Interviewer: What surface does this minibinder cover on its target, a STAS domain-containing protein from Streptomyces?

Here is the target: MTTIPPAGLLLTVSLTDEHTVCVSIEGDLDYDSSQQLLDETREQLSRHTGTRHLRLDCSRLVTCDSMGLATLLAVHRATDAAGVRLHLDGRPASLERILRLTGTLSHLTDPRSGAGSAVAKEQQDVPGGEHS

And the 93-residue starting binder: DIFDRIFKYFLRAMRKYDLDSHDSFIRRFILYAKDFLEEYRLILRDGIDEGDLALFLVLVKKDFRKYAKYQGDDKDLDLFLELFDDLEKELLR

Designer: A mostly helical patch, spanning target Ser66 to Arg77 and Ile98 to His107, with loop residues such as Tyr31 and Asp65. All structures and binding effects described here are computed predictions rather than measurements. Each mutant is compared with the parent sequence, meaning the best design so far.

Interviewer: Rank the binder swap Leu42Arg against the parent sequence: which binds more strongly?

Designer: The parent is predicted to, so it stays. The swap puts a positive charge in place of a hydrophobic side chain on helix 2. Neither version has a reliable placement on the target, so contacts cannot explain the difference.

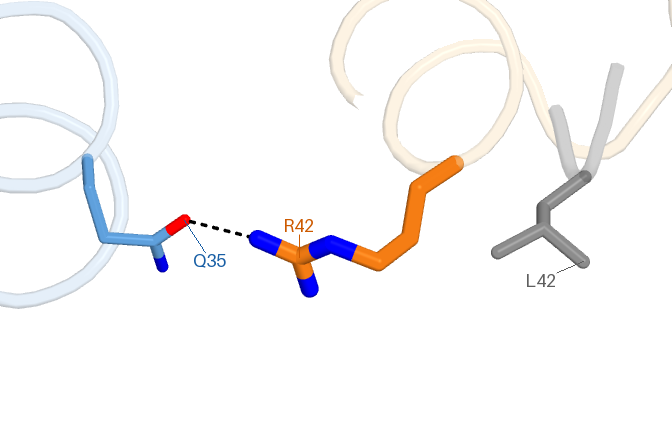
Leu42Arg near target Gln35, with the old binder overlaid on the new pose, the old side chain gray, the new one orange and target residues blue. The close-ups each come from a single predicted structure, whose polar contacts are dashed; only those that persist from model to model count as bonds in the text.

Interviewer: In what direction, if any, would Tyr32Asn with Lys34His move binding?

Designer: Downward, in the prediction, and both are dropped. Helix 2 trades an aromatic ring for a small amide, and a positive charge for a mostly neutral ring. How the binder docks remains uncertain.

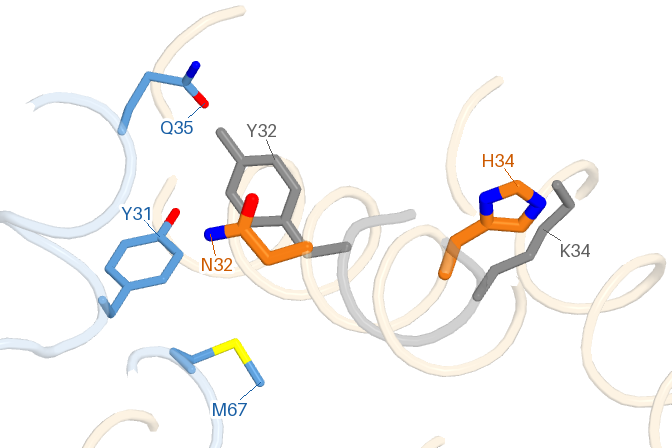
Tyr32Asn and Lys34His, with target Tyr31, Gln35 and Met67.

Interviewer: Might the Ile43Val mutant be expected to bind more poorly?

Designer: Yes, poorer binding is expected, so the parent stands. Valine keeps the branched, hydrophobic character of this helix 2 position with one carbon fewer. There is no dependable interface to interpret.

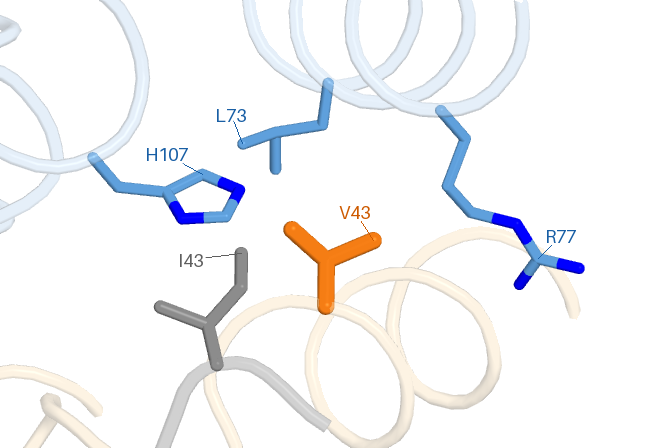
Ile43Val, with target Leu73, Arg77 and His107.

Interviewer: Can I order Tyr32Asn with Val60Ala without worrying about losing binding?

Designer: No, predicted binding drops, and neither is kept. These swaps shrink side chains on helices 2 and 3, but with the docking unresolved, the cause is unclear.

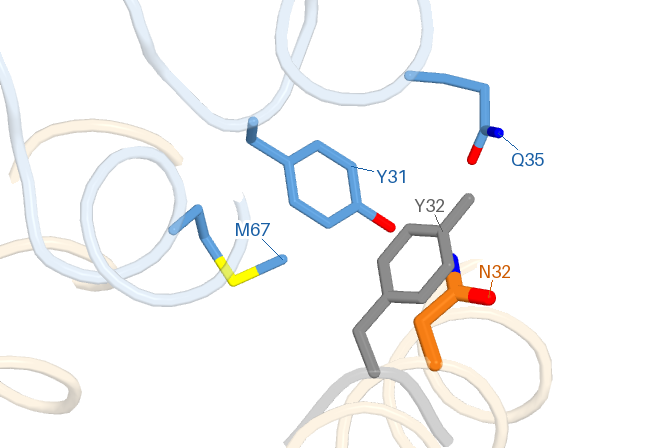
Tyr32Asn, with target Tyr31, Gln35 and Met67.

Interviewer: Which binds more strongly, the parent or a mutant with Ile43Val and Val60Thr?

Designer: The parent, by prediction, so we still have the starting sequence. Alongside the trimmed helix 2 side chain, threonine adds a hydroxyl to helix 3. Again, no trustworthy contacts show why it fares worse.

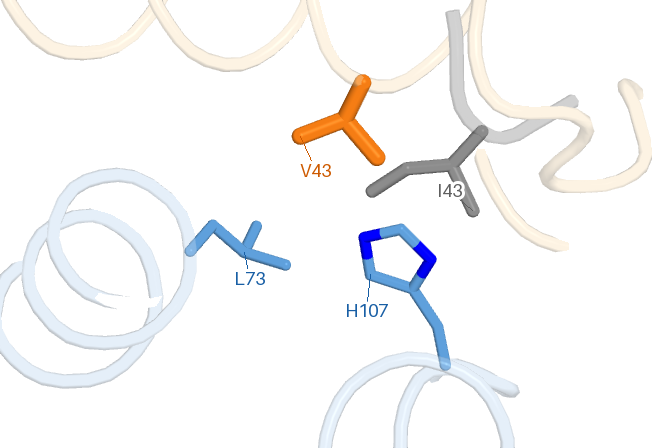
Ile43Val, with target Leu73 and His107.

Interviewer: Which way, if any, would Asp4Gln with Leu55Asn move binding?

Designer: Upward, in the prediction, and both enter the parent sequence. The binder now has a credible placement. Its Asn55, on helix 3, rests against target Leu101 and hydrogen-bonds to that residue's backbone, which a leucine side chain cannot do. Binder Gln4, on helix 1, makes no consistent contact. The hydrogen bond may help locate the binder, though neither swap is tested alone.

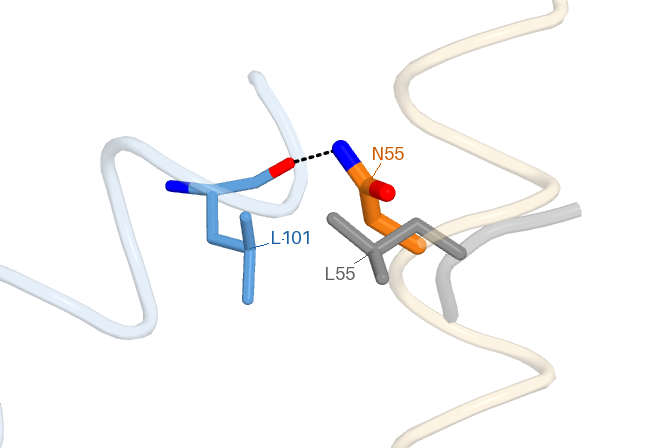
Leu55Asn, with target Leu101.

Interviewer: Might Tyr32Asn with Phe56Leu bind more poorly?

Designer: No, it is predicted to bind better, and both carry forward. Binder Tyr32 lies against target Met67 and Ala70, hydrogen-bonding to the Met67 backbone and to Thr71; Asn32 only grazes target Tyr31 and Met67. On helix 3, binder Phe56 meets target Ser66, Leu69 and Thr102, while Leu56 keeps just Thr102. Meanwhile, binder Phe36 gains contact with target Ser66. Smaller side chains may let the helices settle differently, but the contacts alone hardly explain the gain.

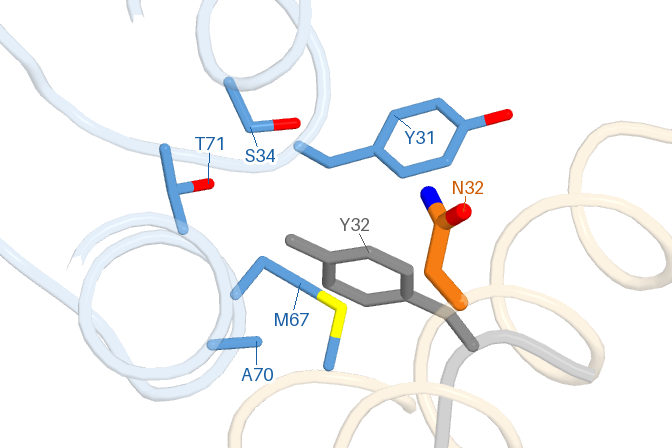
Tyr32Asn, with target Tyr31, Ser34, Met67, Ala70 and Thr71.

Interviewer: Can I order Leu11Asp with Gly47Asn without risking binding?

Designer: Yes, binding is expected to improve, and both are kept. In a binder loop, Gly47 has no lasting contact, whereas Asn47 reaches target His107. Binder Leu59 also picks up target Ser66. Position 11, on helix 1, has no stable contact either way. The added loop side chain plausibly extends the interface, although an indirect effect of Asp11 remains possible.

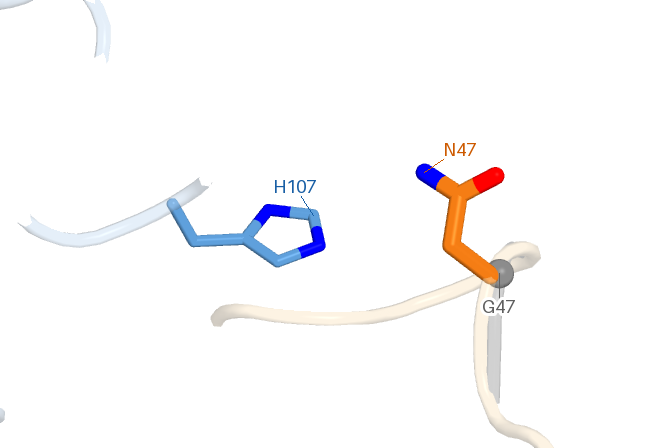
Gly47Asn, with target His107.

Interviewer: How does Asp52Gln rank against the parent sequence?

Designer: They look equivalent in the prediction, so Asp52 stays. Either side chain on helix 3 sits against target Thr102 and Gly103, suggesting that this spot does not need a negative charge. A new contact between binder Phe29 and target Met67 brings no evident benefit.

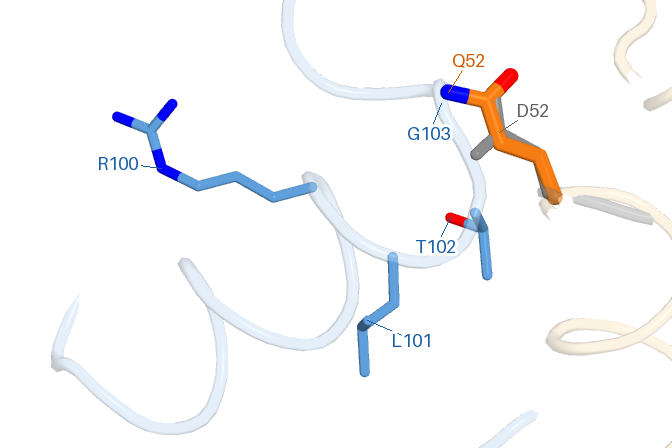
Asp52Gln, with target Arg100, Leu101, Thr102 and Gly103.

Interviewer: In what direction, if any, would Phe36Leu move binding?

Designer: Predicted binding rises, and Leu36 joins the parent. On helix 2, the phenylalanine touches target Ser66, Leu69, Ala70 and Leu73; leucine retains Ser66 and Ala70. This swap comes alone, so it earns the credit. Perhaps a smaller aliphatic side chain fits against the target helix more comfortably than a rigid ring, even while touching less of it.

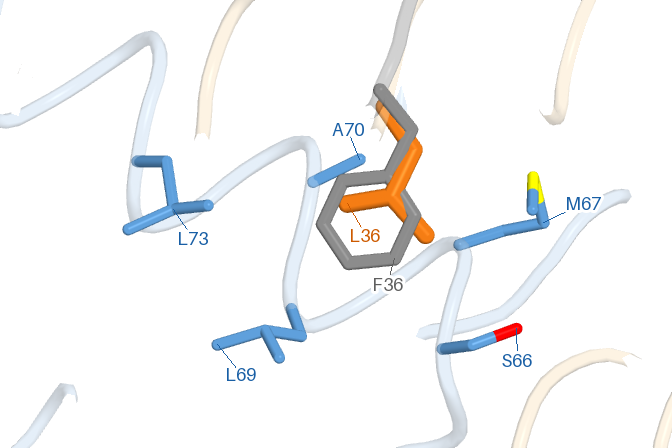
Phe36Leu, with target Ser66, Met67, Leu69, Ala70 and Leu73.

Interviewer: Might Glu39Ile with Tyr40Ser be expected to bind more poorly?

Designer: Yes, far poorer binding is expected, and both are rejected. In the parent's helix 2, Glu39 lies along target Leu73 and Ala74 and forms a salt bridge with Arg77. Binder Tyr40 nestles against target Leu73, Thr102 and Thr104 and hydrogen-bonds to the Thr102 backbone. The mutant can no longer be placed reliably. Isoleucine cannot pair with a charge, and serine lacks tyrosine's bulk and reach, so either loss could contribute.

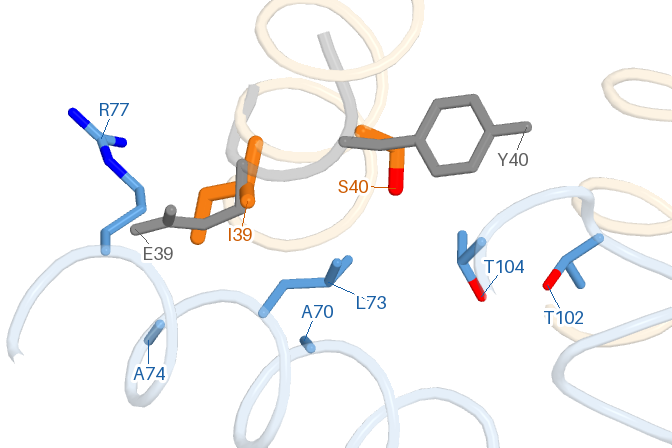
Glu39Ile and Tyr40Ser, with target Ala70, Leu73, Ala74, Arg77, Thr102 and Thr104.

Interviewer: Can I order Leu42Arg on this parent without losing binding?

Designer: Yes, predicted binding holds steady, though without a gain the parent keeps Leu42. That leucine just brushes target Arg77. Arginine makes fuller contact, and the backbone of binder Ile43 gains a hydrogen bond to target His107. However, the swap brings positive charges together, which may cancel those benefits.

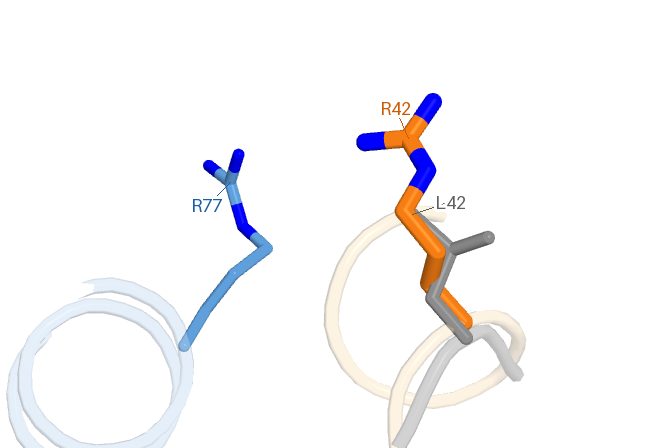
Leu42Arg, with target Arg77.

Interviewer: Rank Arg28Ile with Glu39Thr against the parent: which is stronger?

Designer: Neither, as modelled, so the parent is unchanged. On helix 2, Ile28 leans on target Tyr31, which Arg28 only skims. Binder Thr39 touches target Leu73 and Arg77 but gives up the salt bridge and the contact with Ala74. That bridge may be dispensable, unless Ile28 is compensating for its loss.

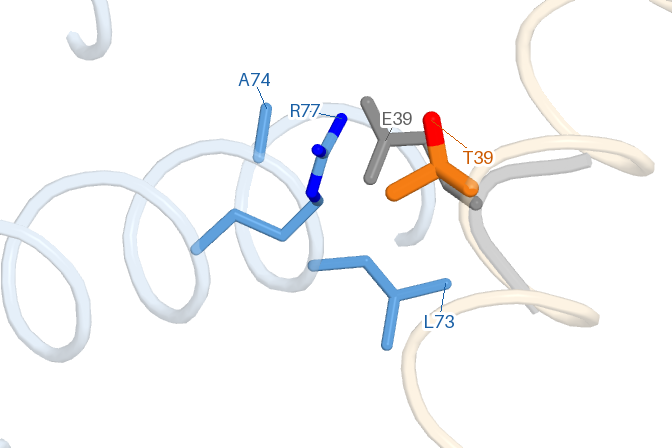
Glu39Thr, with target Leu73, Ala74 and Arg77.

Interviewer: Where, if anywhere, would Leu36Ile with Leu59Tyr take binding?

Designer: Downward, by prediction, and neither is adopted. Binder Ile36 keeps target Ser66 and Ala70 and adds Met67. On helix 3, Leu59 lightly touches target Ser66, Ile98 and Thr102, whereas Tyr59 presses on Ile98 alone. Binder Asn32 and Leu42 gain packing against target Tyr31 and Arg77, respectively, but binder Lys66 loses its salt bridge with target Asp65. Isoleucine's branching near the backbone or tyrosine's bulk could be disturbing the fit.

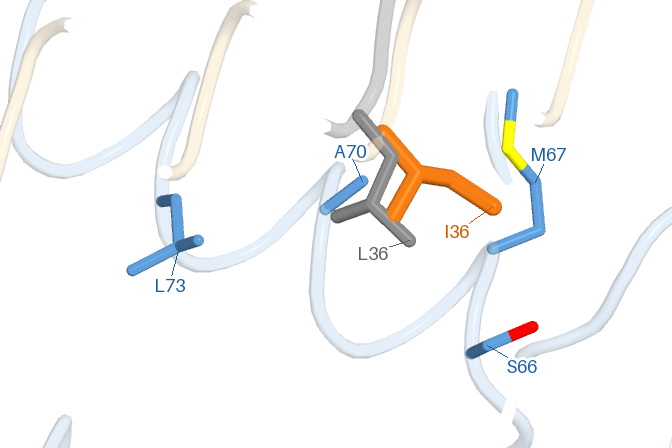
Leu36Ile, with target Ser66, Met67, Ala70 and Leu73.

Interviewer: Might a mutant combining Asp35Phe, Ile43Val and Asp52Asn bind more poorly?

Designer: No, better binding is predicted, and it becomes the parent. On helix 2, Asp35 has no persistent contact, while Phe35 covers target Met67 and Ala70, hydrophobic partners that suit its ring. Binder Val43 keeps isoleucine's contacts with target Leu73, His76 and His107 and adds Arg77. Binder Asn52, like the aspartate, meets target Thr102 and Gly103.

Binder Leu42 also settles against target Arg77, while the bridge from binder Lys66 to target Asp65 disappears here too, so that loss need not be costly. Phe35 is a tempting explanation, but the swaps are not separated. Ile43Val alone fares worse in the starting sequence, so either its context matters or its companions outweigh it.

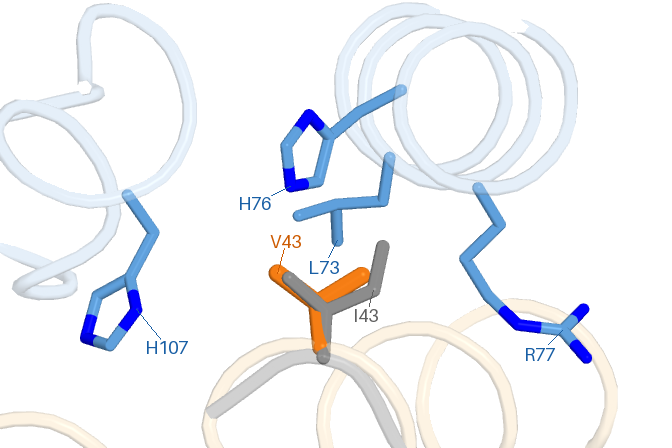
Ile43Val, with target Leu73, His76, Arg77 and His107.

Interviewer: Can I order Leu44Glu with Asp63Leu without worrying about binding?

Designer: No, binding is expected to drop, so the parent stays. On helix 2, Leu44 rests on target His107, while Glu44 merely grazes target Gly103. On helix 3, Asp63 hydrogen-bonds to the backbone and side chain of target Ser66, despite lying near the similarly charged target Asp65. Leu63 removes that repulsion and touches target Tyr31, Asp65 and Met67, but forfeits the hydrogen bonds.

Binder Phe35 gains target Ala74, yet binder Leu42 and Val43 lose target Arg77, and Val43 also loses target Leu73. The missing hydrogen bonds, the looser helix 2 packing or both may be responsible.

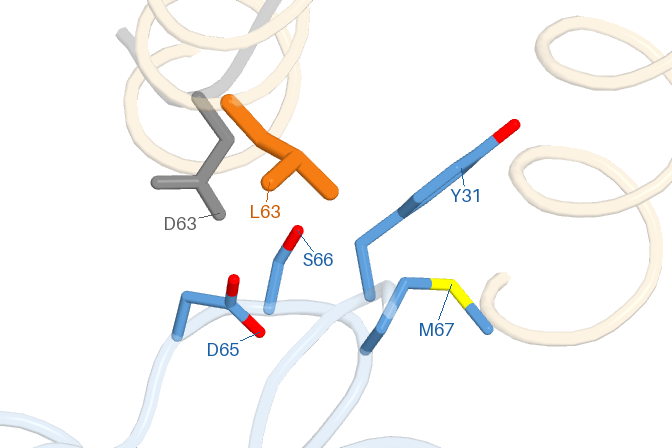
Asp63Leu, with target Tyr31, Asp65, Ser66 and Met67.

Interviewer: Which design is best overall?

Designer: The one carrying Asp4Gln, Leu11Asp, Tyr32Asn, Asp35Phe, Phe36Leu, Ile43Val, Gly47Asn, Asp52Asn, Leu55Asn and Phe56Leu. It is predicted to bind far better than the start, with a confidently modelled interface.

Its sequence is: DIFQRIFKYFDRAMRKYDLDSHDSFIRRFILNAKFLLEEYRLVLRDNIDEGNLANLLVLVKKDFRKYAKYQGDDKDLDLFLELFDDLEKELLR

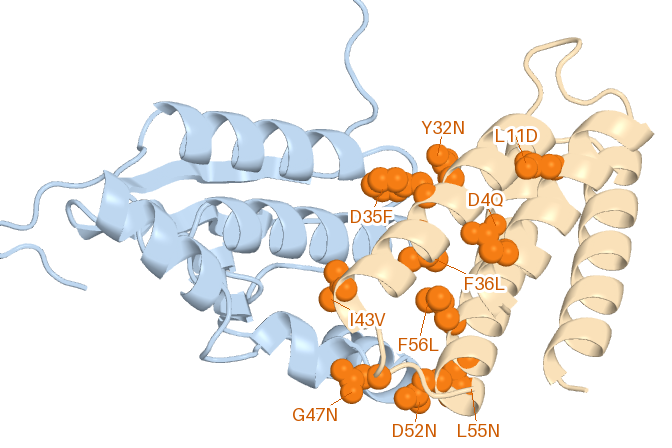
The whole final complex, with the target pale blue, the binder pale orange and side chains that differ from the start as orange spheres.

Interviewer: What does this target want from a binder?

Designer: The predictions favor a largely hydrophobic face on binder helix 2: Phe35 over target Met67 and Ala70, leucine rather than phenylalanine at 36, and Val43 and Leu44 toward target His107. Binder Tyr40 combines packing with a hydrogen bond to the target's Thr102 backbone. Beside it, Glu39 pairs with target Arg77, though threonine appears tolerated when accompanied by Ile28.

Around that face, they favor short polar side chains: binder Asn55 bonding to the target's Leu101 backbone, Asp63 bonding to target Ser66, and Asn47 against target His107. The preferred design also has smaller residues in place of aromatics at binder positions 32 and 56.

They disfavor combining Glu39Ile with Tyr40Ser above all, and also Leu36Ile with Leu59Tyr, and Leu44Glu with Asp63Leu. Most of these preferences come from grouped swaps, but together they suggest preserving the hydrogen bonds to the target's backbone and sizing hydrophobic side chains to fit.